The surface this nanobody covered on its target, the small subunit of acetolactate synthase from Pasteurellaceae, consisted of a helix, the loop leading into it and a neighbouring strand. The structures and effects described here are a prediction model's expectations, not measurements, and real binding may differ.

Target sequence: MKTYQLAIQANKRPETLERLLRVMRHRGFEISELQSKTTENVIALDVKVKSQRDIALLTHQLVKLPDVMEVREETNA

Starting nanobody, numbered sequentially along the chain rather than by an antibody scheme: EVQLVESGGGLVQAGGSLRLSCVASGIDIRDDILAWYRQPPGNERDWVATIVDHLTMYADSVKGRFTVSRDNAKNTLYLQMNSLEPEDTATYYCWDADSEIWGQGTLVTVSS

In silico complex, binder last:
């Protein structure tokens, strides 16, 4: 079981945030921490997820979603 | 019949409090990803708060004033709104992301 930290930028439109969370759960990533920050027309989401799967499986899916502008994996020491 | 019904809206003076409820019928919303959105008069629907399991997130404009929660035994989502401001005036909608169902909304008017 590995833990990953993601930073996601998305347009501030209805359903976008919840769709991101649903994709994470549907791909087998457990959501363990969530924080958000709203700046103008953008939602910035910091999320910690846990899974046995490679994070690239998730990040490749997330970047394809409507209104998603950027997905970064944060490298934790 | 599957629906989400919001209630608890009304007219309140600035600085006041309201608790909104969203009751689901015909579907089970336990463990779902649930959210509150609001649509101010003449504006787009805007995100307010999200709950997943025990984790919560809030738009910056409501952090510290609003609390989202749920009661799975009652199949109900809540929004506790404190320190209300006139800018909080809007129709509030609940959203169940798992079933992709919106409620019909409850109007909150905050007078100055």
């Amino acid at each position: 079981m590995k833990t990953y930290q993601l930073a996601i930028q998305a347009n501030k439109r209805p359903e976008t945030l919840e769709r991101l969370l649903r994709v994470m759960r549907h791909r087998g990533f457990e959501i363990s921490e969530l924080q958000s920050k709203t700046t103008e027309n953008v939602i910035a989401l910091d999320v910690k997820v846990k899974s046995q799967r490679d994070i690239a499986l998730l990040t490749h899916q997330l970047v394809k979603l409507p209104d998603v502008m950027e997905v970064r994996e944060e490298t934790n020491a | 019949e599957v629906q989400l019904v919001e209630s608890g809206g009304g007219l309140v003076q600035a600085g006041g409090s309201l608790r909104l409820s969203c009751v689901a019928s015909g579907i089970d919303i336990r463990d779902d990803i649930l959210a509150w959105y609001r649509q101010p008069p003449g504006n787009e629907r805007d995100w307010v708060a999200t709950i997943v399991d025990h984790l919560t997130m809030y738009a910056d404009s409501v952090k510290g004033r609003f609390t989202v929660s749920r009661d799975n035994a009652k199949n109900t989502l809540y929004l506790q709104m404190n320190s209300l401001e006139p800018e909080d005036t809007a129709t509030y909608y609940c959203w169940d992301a798992d079933s992709e169902i919106w409620g019909q909304g409850t109007l909150v008017t905050v007078s100055s």

The target's helix presented charged Glu18, Arg22 and Arg25 beside hydrophobic Leu17 and Leu21, while its strand ran from Ile31 to Thr38. Each variant was made from the best design so far, called the baseline, and compared with it.

Predicted binding with Ala35Arg/Met57Tyr worsened sharply. The binder's Ala35 had sat against target Glu18, and Met57 in CDR2 had reached target Leu17, Leu34, Ser36 and Leu45. The variant could not be placed reliably on the target. Arginine complements glutamate in charge, but it may have been too large for an alanine's space, and a rigid tyrosine may have fitted poorly where flexible methionine lay.

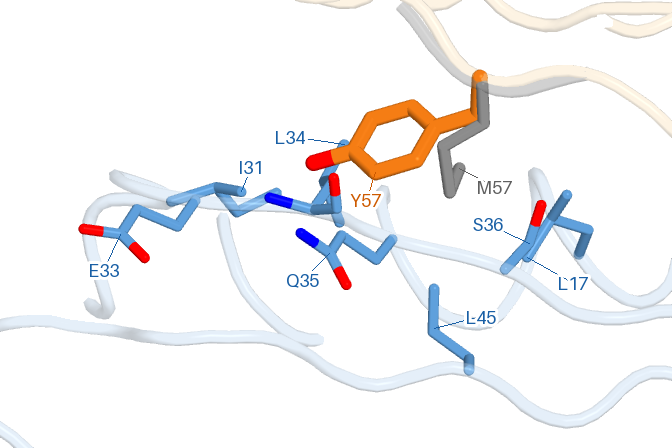
Met57Tyr overlaid on the baseline pose near target Leu17, Leu34, Ser36 and Leu45, with the old side chain gray, the new one orange and target residues blue. Dashes in these pictures mark polar contacts in a single prediction; the text goes by what most predictions agree on, which may be fewer bonds.

For the Ile33Val/Leu55Val variant, binding was expected to be weaker than the baseline's. In CDR1, Val33 kept isoleucine's contacts with target Glu18 and Leu21 but no longer reached Arg22 or Arg25. In CDR2, Val55 still touched target Ser32 and Leu34 but lost Ile31 and Glu33. The binder's Asp46 also lost its salt bridge to target Lys12. New contacts elsewhere apparently did not make up for the shorter side chains.

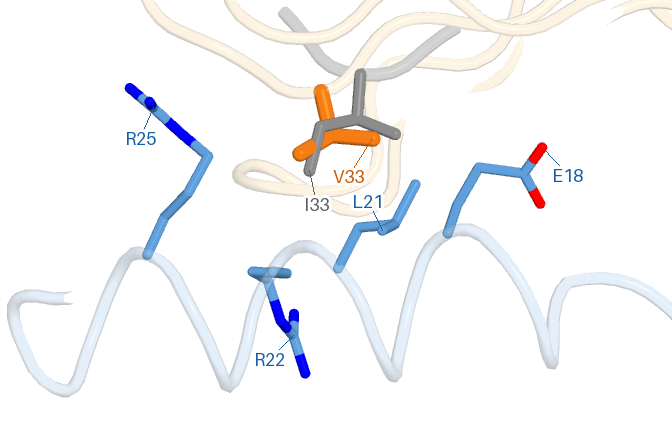
Ile33Val with target Glu18, Leu21, Arg22 and Arg25.

With Ala97Asp/Ser99Glu, computed binding came out far weaker than the baseline's. In CDR3, Ala97 had rested on target Glu18 and hydrogen-bonded through its backbone to target Arg22, whereas Ser99 had no steady partner. No dependable pose remained, plausibly because Asp97 brought a negative charge up against the target's glutamate.

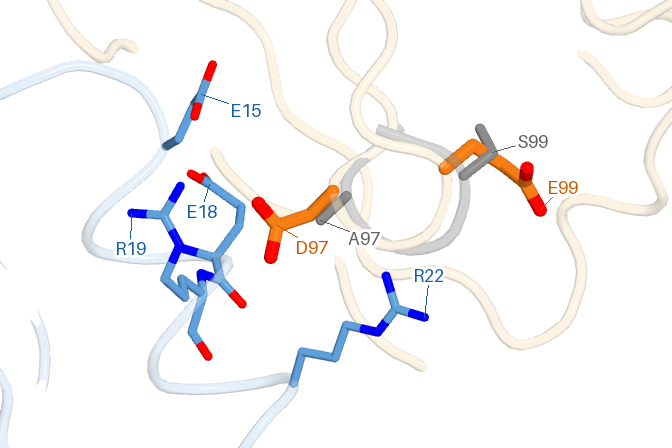
Ala97Asp/Ser99Glu overlaid on the baseline pose near target Glu15, Glu18, Arg19 and Arg22.

The Leu55Ser/Asp98Asn variant was predicted to lose much of its affinity. Leu55 had covered the target strand from Ile31 to Leu34, while Asp98 in CDR3 only grazed target Arg22. The variant's position was uncertain, but small, polar serine probably gave up useful packing, and asparagine removed a favourable charge near the arginine.

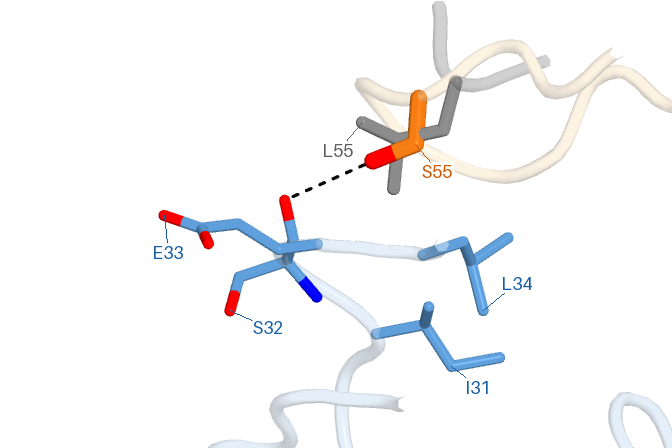
Leu55Ser with target Ile31, Ser32, Glu33 and Leu34.

Carrying Ile33Asn/Met57Asn, the binder formed a much weaker modelled interaction than the baseline. Both original side chains had touched target leucines, Ile33 at Leu21 and Met57 at Leu17, Leu34 and Leu45. No convincing complex emerged, which was consistent with the cost of burying polar amides against hydrophobic surface.

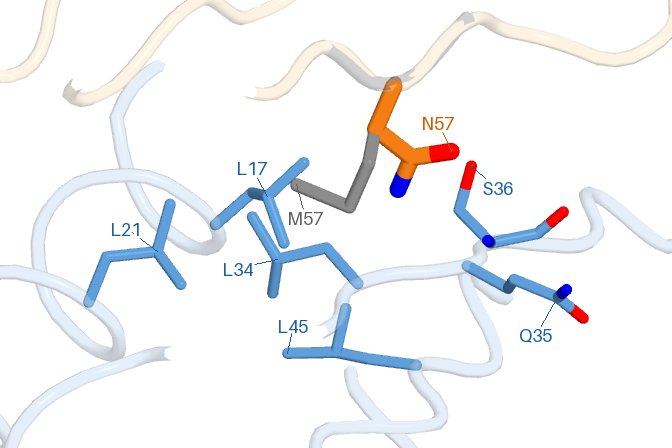
Met57Asn overlaid on the baseline pose near target Leu17, Leu21, Leu34 and Leu45.

Predicted binding with Ile33Arg/Ala59Leu/Trp95Phe fell steeply. Ile33 had lain along the target helix, Trp95 in CDR3 against target Glu15 and Glu18, and Ala59 in CDR2 just within reach of target Thr38. The variant found no reliable pose. Arg33 may have been repelled by target Arg22 and Arg25, although the smaller ring at 95 or the added bulk at 59 could also have mattered.

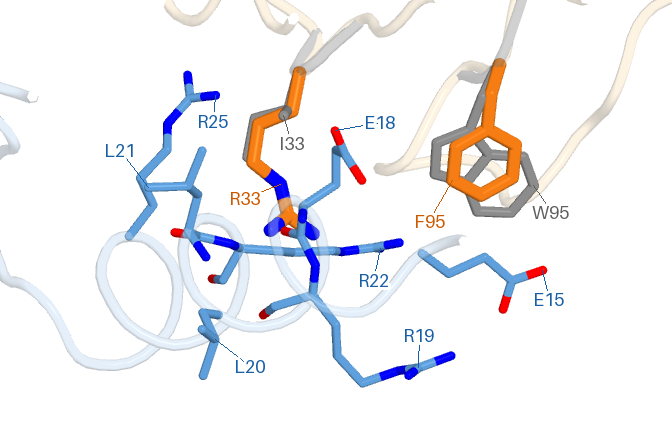
Ile33Arg and Trp95Phe overlaid on the baseline pose near target Glu15, Glu18, Arg22 and Arg25.

For the Leu55Met/Met57Val/Ser99Ala variant, binding was expected to be far stronger, and it became the baseline. Met55 covered the same target residues as leucine, Ile31 to Leu34. Val57 gave up target Leu17 and Leu45 and lay along Leu34, Gln35 and Ser36 instead, while Ala99, like serine, made no lasting contact. Compact, β-branched valine may have seated better against the strand, but its contribution was not isolated.

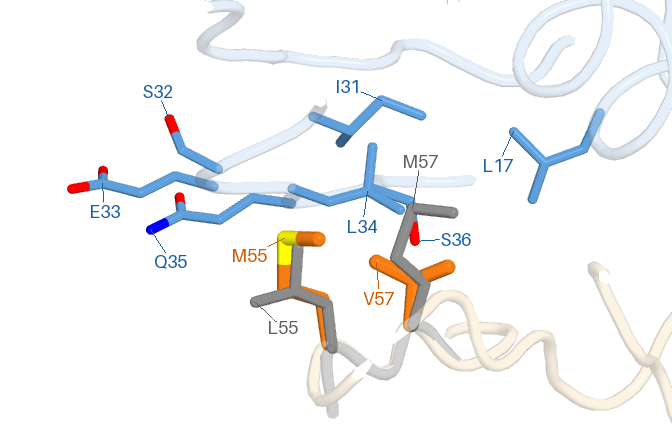
Met57Val and Leu55Met with target Leu17 and the residues from Ile31 to Ser36.

With Thr50Pro/Val52Pro, computed binding came out well below the new baseline's. In CDR2, Thr50 had touched and hydrogen-bonded to target Glu18, and Val52 had leaned on target Arg25. The variant could not be docked with confidence. Proline offers neither a hydroxyl nor a backbone NH, so the pair probably removed the bond to Glu18 and distorted CDR2.

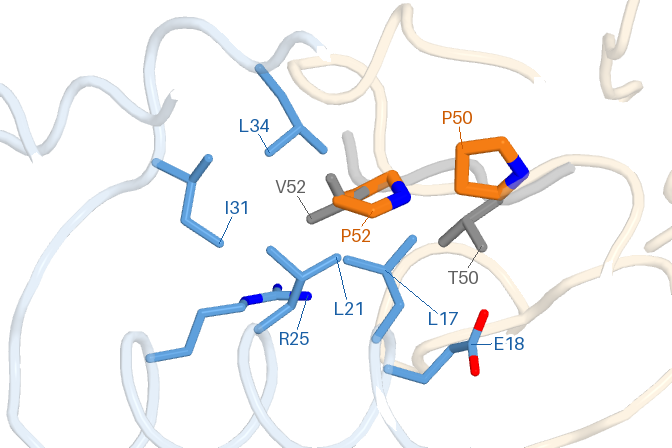
Thr50Pro/Val52Pro overlaid on the baseline pose near target Glu18, Leu21 and Arg25.

The Asp31Val/Thr50Ile/Val57Gly variant was predicted to lose affinity heavily. Asp31 in CDR1 had bonded to target Arg25 through its backbone, which valine could in principle also do. However, Ile50 had no hydroxyl for target Glu18, and Gly57 had no side chain to lay on target Leu34 to Ser36. Either could explain why no settled pose appeared.

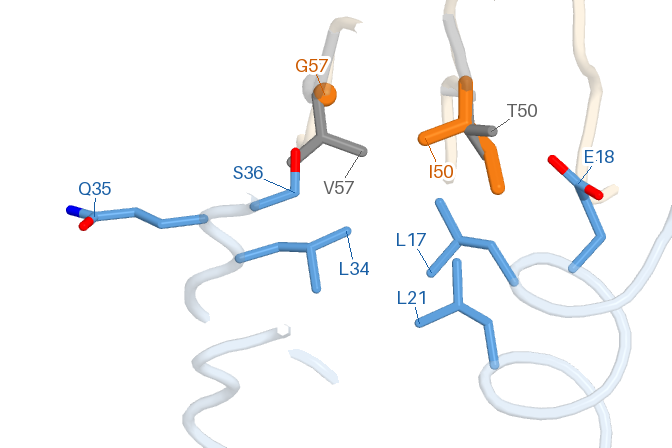
Thr50Ile and Val57Gly overlaid on the baseline pose near target Glu18, Leu34, Gln35 and Ser36.

Carrying Asp53Pro/Tyr58Asp/Ala97Leu, the binder formed a far weaker modelled interaction than the baseline. In CDR2, Asp53 had made a salt bridge with target Arg25, and Tyr58 a backbone hydrogen bond with target Ser36. The new arrangement was uncertain, but proline could not keep the salt bridge, and leucine may have crowded target Glu18 and Arg22 where Ala97 had fitted.

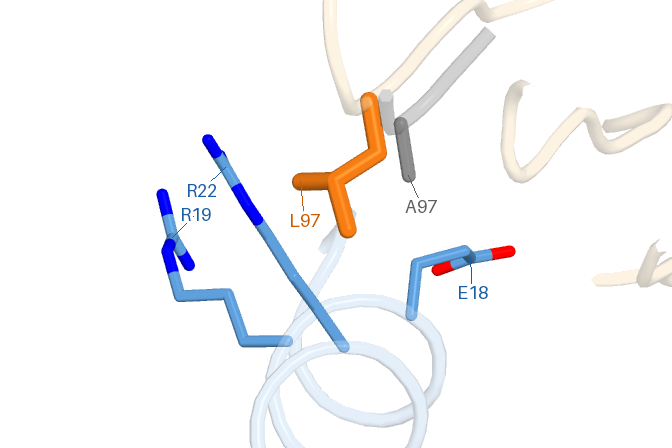
Ala97Leu with target Glu18, Arg19 and Arg22.

Predicted binding with Thr50Asn/Ala59Ser/Ala97Asp dropped markedly. Thr50 and Ala97 had both met target Glu18, while Ala59 only brushed target Thr38. No trustworthy pose resulted. Asparagine can donate hydrogen bonds but may have lacked threonine's geometry, and Asp97 again risked repelling the glutamate.

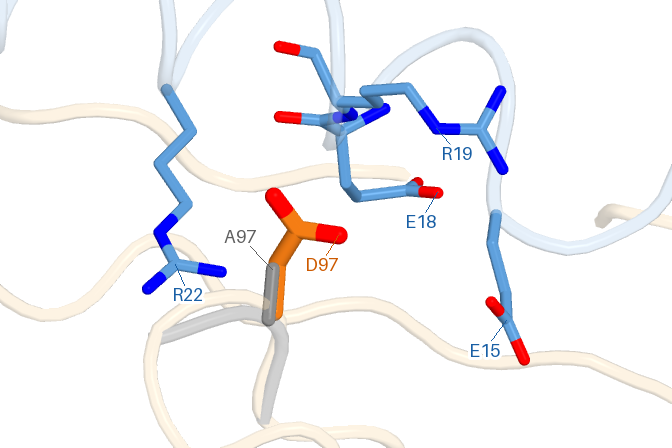
Ala97Asp overlaid on the baseline pose near target Glu15, Glu18, Arg19 and Arg22.

For the Met55Phe/Tyr58His variant, binding was expected to be on par with the baseline's, and the baseline was kept. Phe55 covered target Ile31 to Leu34 as methionine had, suggesting room for a ring. His58 lost the backbone hydrogen bond to target Ser36. New contacts, from the binder's Trp47 to target Ile43 and its Val52 to target Leu21, may have offset that loss.

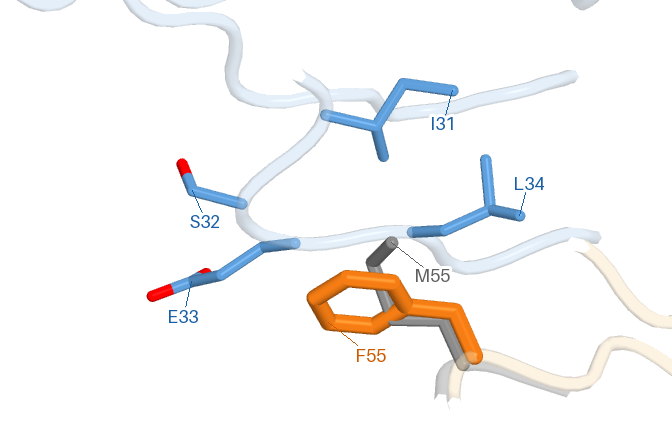
Met55Phe with target Ile31, Ser32, Glu33 and Leu34.

With Arg30Ser/Met55Leu, computed binding came out stronger, and both substitutions entered the baseline. Neither arginine nor serine at CDR1 position 30 touched the target steadily. The restored Leu55 lay on target Ile31, Ser32 and Glu33 but lacked methionine's contact with Leu34. The contacts did not explain the gain, though removing a positive charge on the loop facing the target's arginines might have helped.

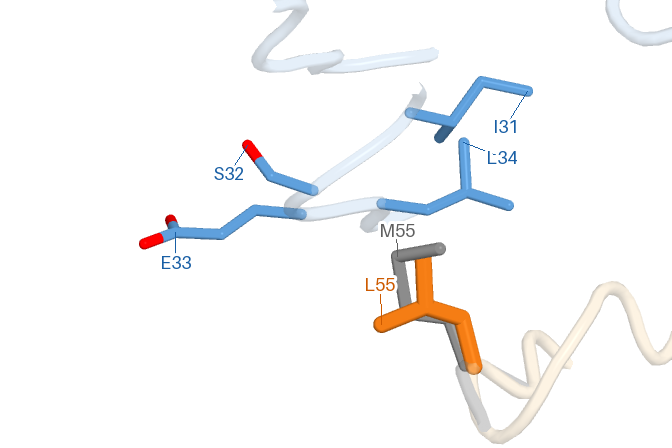
Met55Leu with target Ile31, Ser32, Glu33 and Leu34.

The Ile33Leu/Val52Ile/Asp53Thr variant was predicted to lose a great deal of affinity. Leu33 kept target Glu18, Leu21 and Arg22 but lost Arg25. Ile52 touched that arginine as valine had, while Thr53 lost aspartate's by now marginal contact with it. The binder's Asp98 gained a salt bridge to target Arg25, and its Trp102 lost target Pro14. A poorer fit along the helix was possible, but these modest shifts hardly accounted for so large a drop.

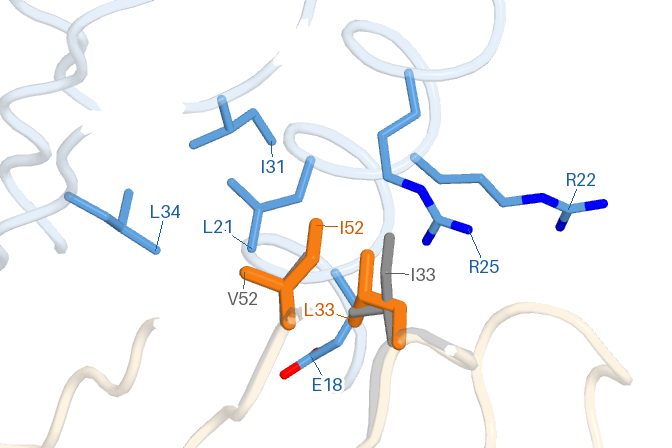
Ile33Leu and Val52Ile with target Glu18, Leu21, Arg22 and Arg25.

Carrying Asp32Gly/Val57Thr/Ala59Pro, the binder formed a much weaker modelled interaction than the baseline. Gly32 in CDR1 and Pro59 stayed at the fringe, near target Arg25 and Thr38 respectively. Thr57 kept target Leu34, lost Gln35 and gained hydrogen bonds to Ser36. Meanwhile the binder's Tyr58 lost its backbone bond to target Ser36, Trp47 its bond to target Glu18, and Asp60 its contact with target Lys37. The new bonds seemed to come at the expense of established ones, perhaps because glycine or proline altered the backbone.

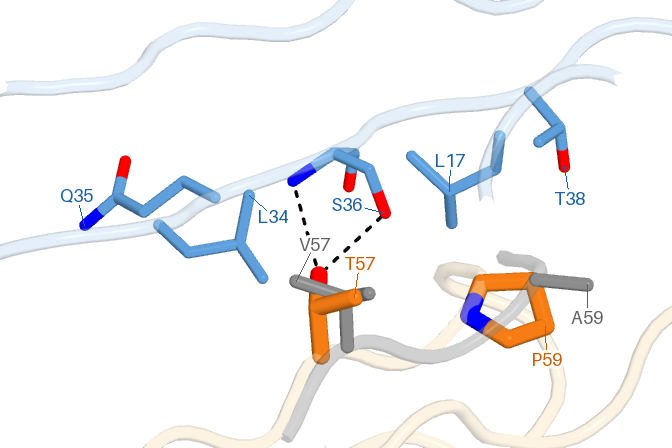
Val57Thr and Ala59Pro with target Leu34, Gln35, Ser36 and Thr38.

Predicted binding with Thr50Ile/Val52Ile/Glu100Asp worsened greatly. Thr50 had bonded to target Glu18, Val52 had touched target Arg25, and Glu100 in CDR3 had formed a salt bridge with target Arg22. No reliable pose was found. Ile52 had been compatible with a pose before, so the missing hydroxyl at 50 or the shorter reach of Asp100 was the likelier cause.

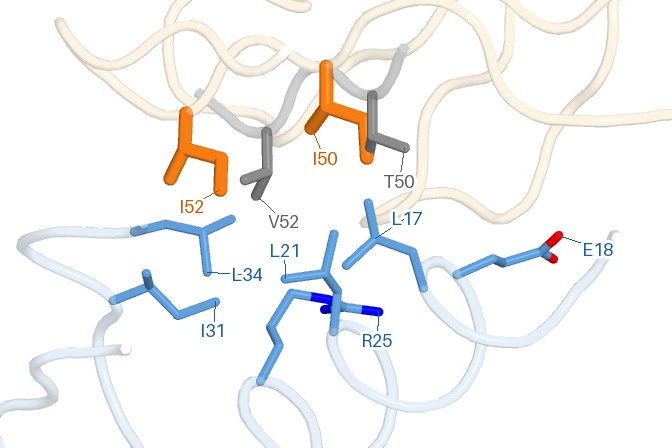
Val52Ile and Thr50Ile overlaid on the baseline pose near target Glu18, Leu21 and Arg25.

The best design overall was the starting nanobody with Arg30Ser/Met57Val/Ser99Ala. It had a confidently modelled interface and was predicted to bind far better than the start.

Final sequence: EVQLVESGGGLVQAGGSLRLSCVASGIDISDDILAWYRQPPGNERDWVATIVDHLTVYADSVKGRFTVSRDNAKNTLYLQMNSLEPEDTATYYCWDADAEIWGQGTLVTVSS

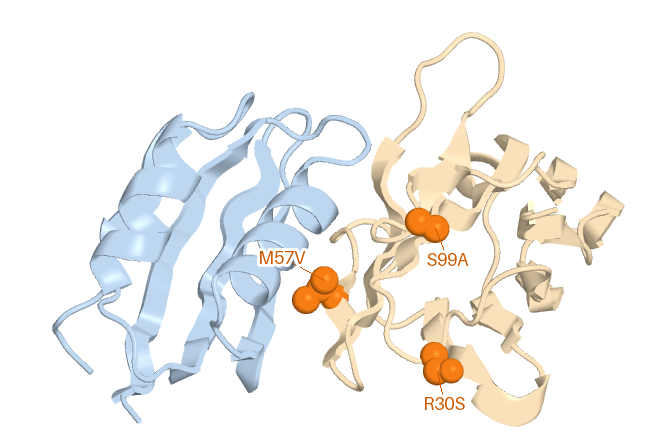
The final complex, with the target pale blue, the binder pale orange and the side chains that differ from the start as orange spheres.

On the helix, the predictions favoured surrounding target Glu18 with hydrogen-bond donors, the binder's Tyr37, Trp47 and Thr50, and with small alanines at 35 and 97. They favoured isoleucine at 33 to span the target from Glu18 to Arg25, with Val52 also on Arg25 and Trp95 and Trp102 against target Glu15. The binder's acidic Asp46 and Glu100 paired with target Lys12 and Arg22. On the strand, the predictions favoured a sizeable hydrophobic residue at 55 and compact valine at 57, with Tyr58, Asp60 and Lys63 hydrogen-bonding to target Ser36 and Thr38.

Because substitutions always came in groups, the cautions apply to combinations. The predictions disfavoured variants that replaced Thr50 or Ile33, put bulk or charge at 35 or 97, shortened 55, placed a polar residue or glycine at 57, or introduced proline into CDR2.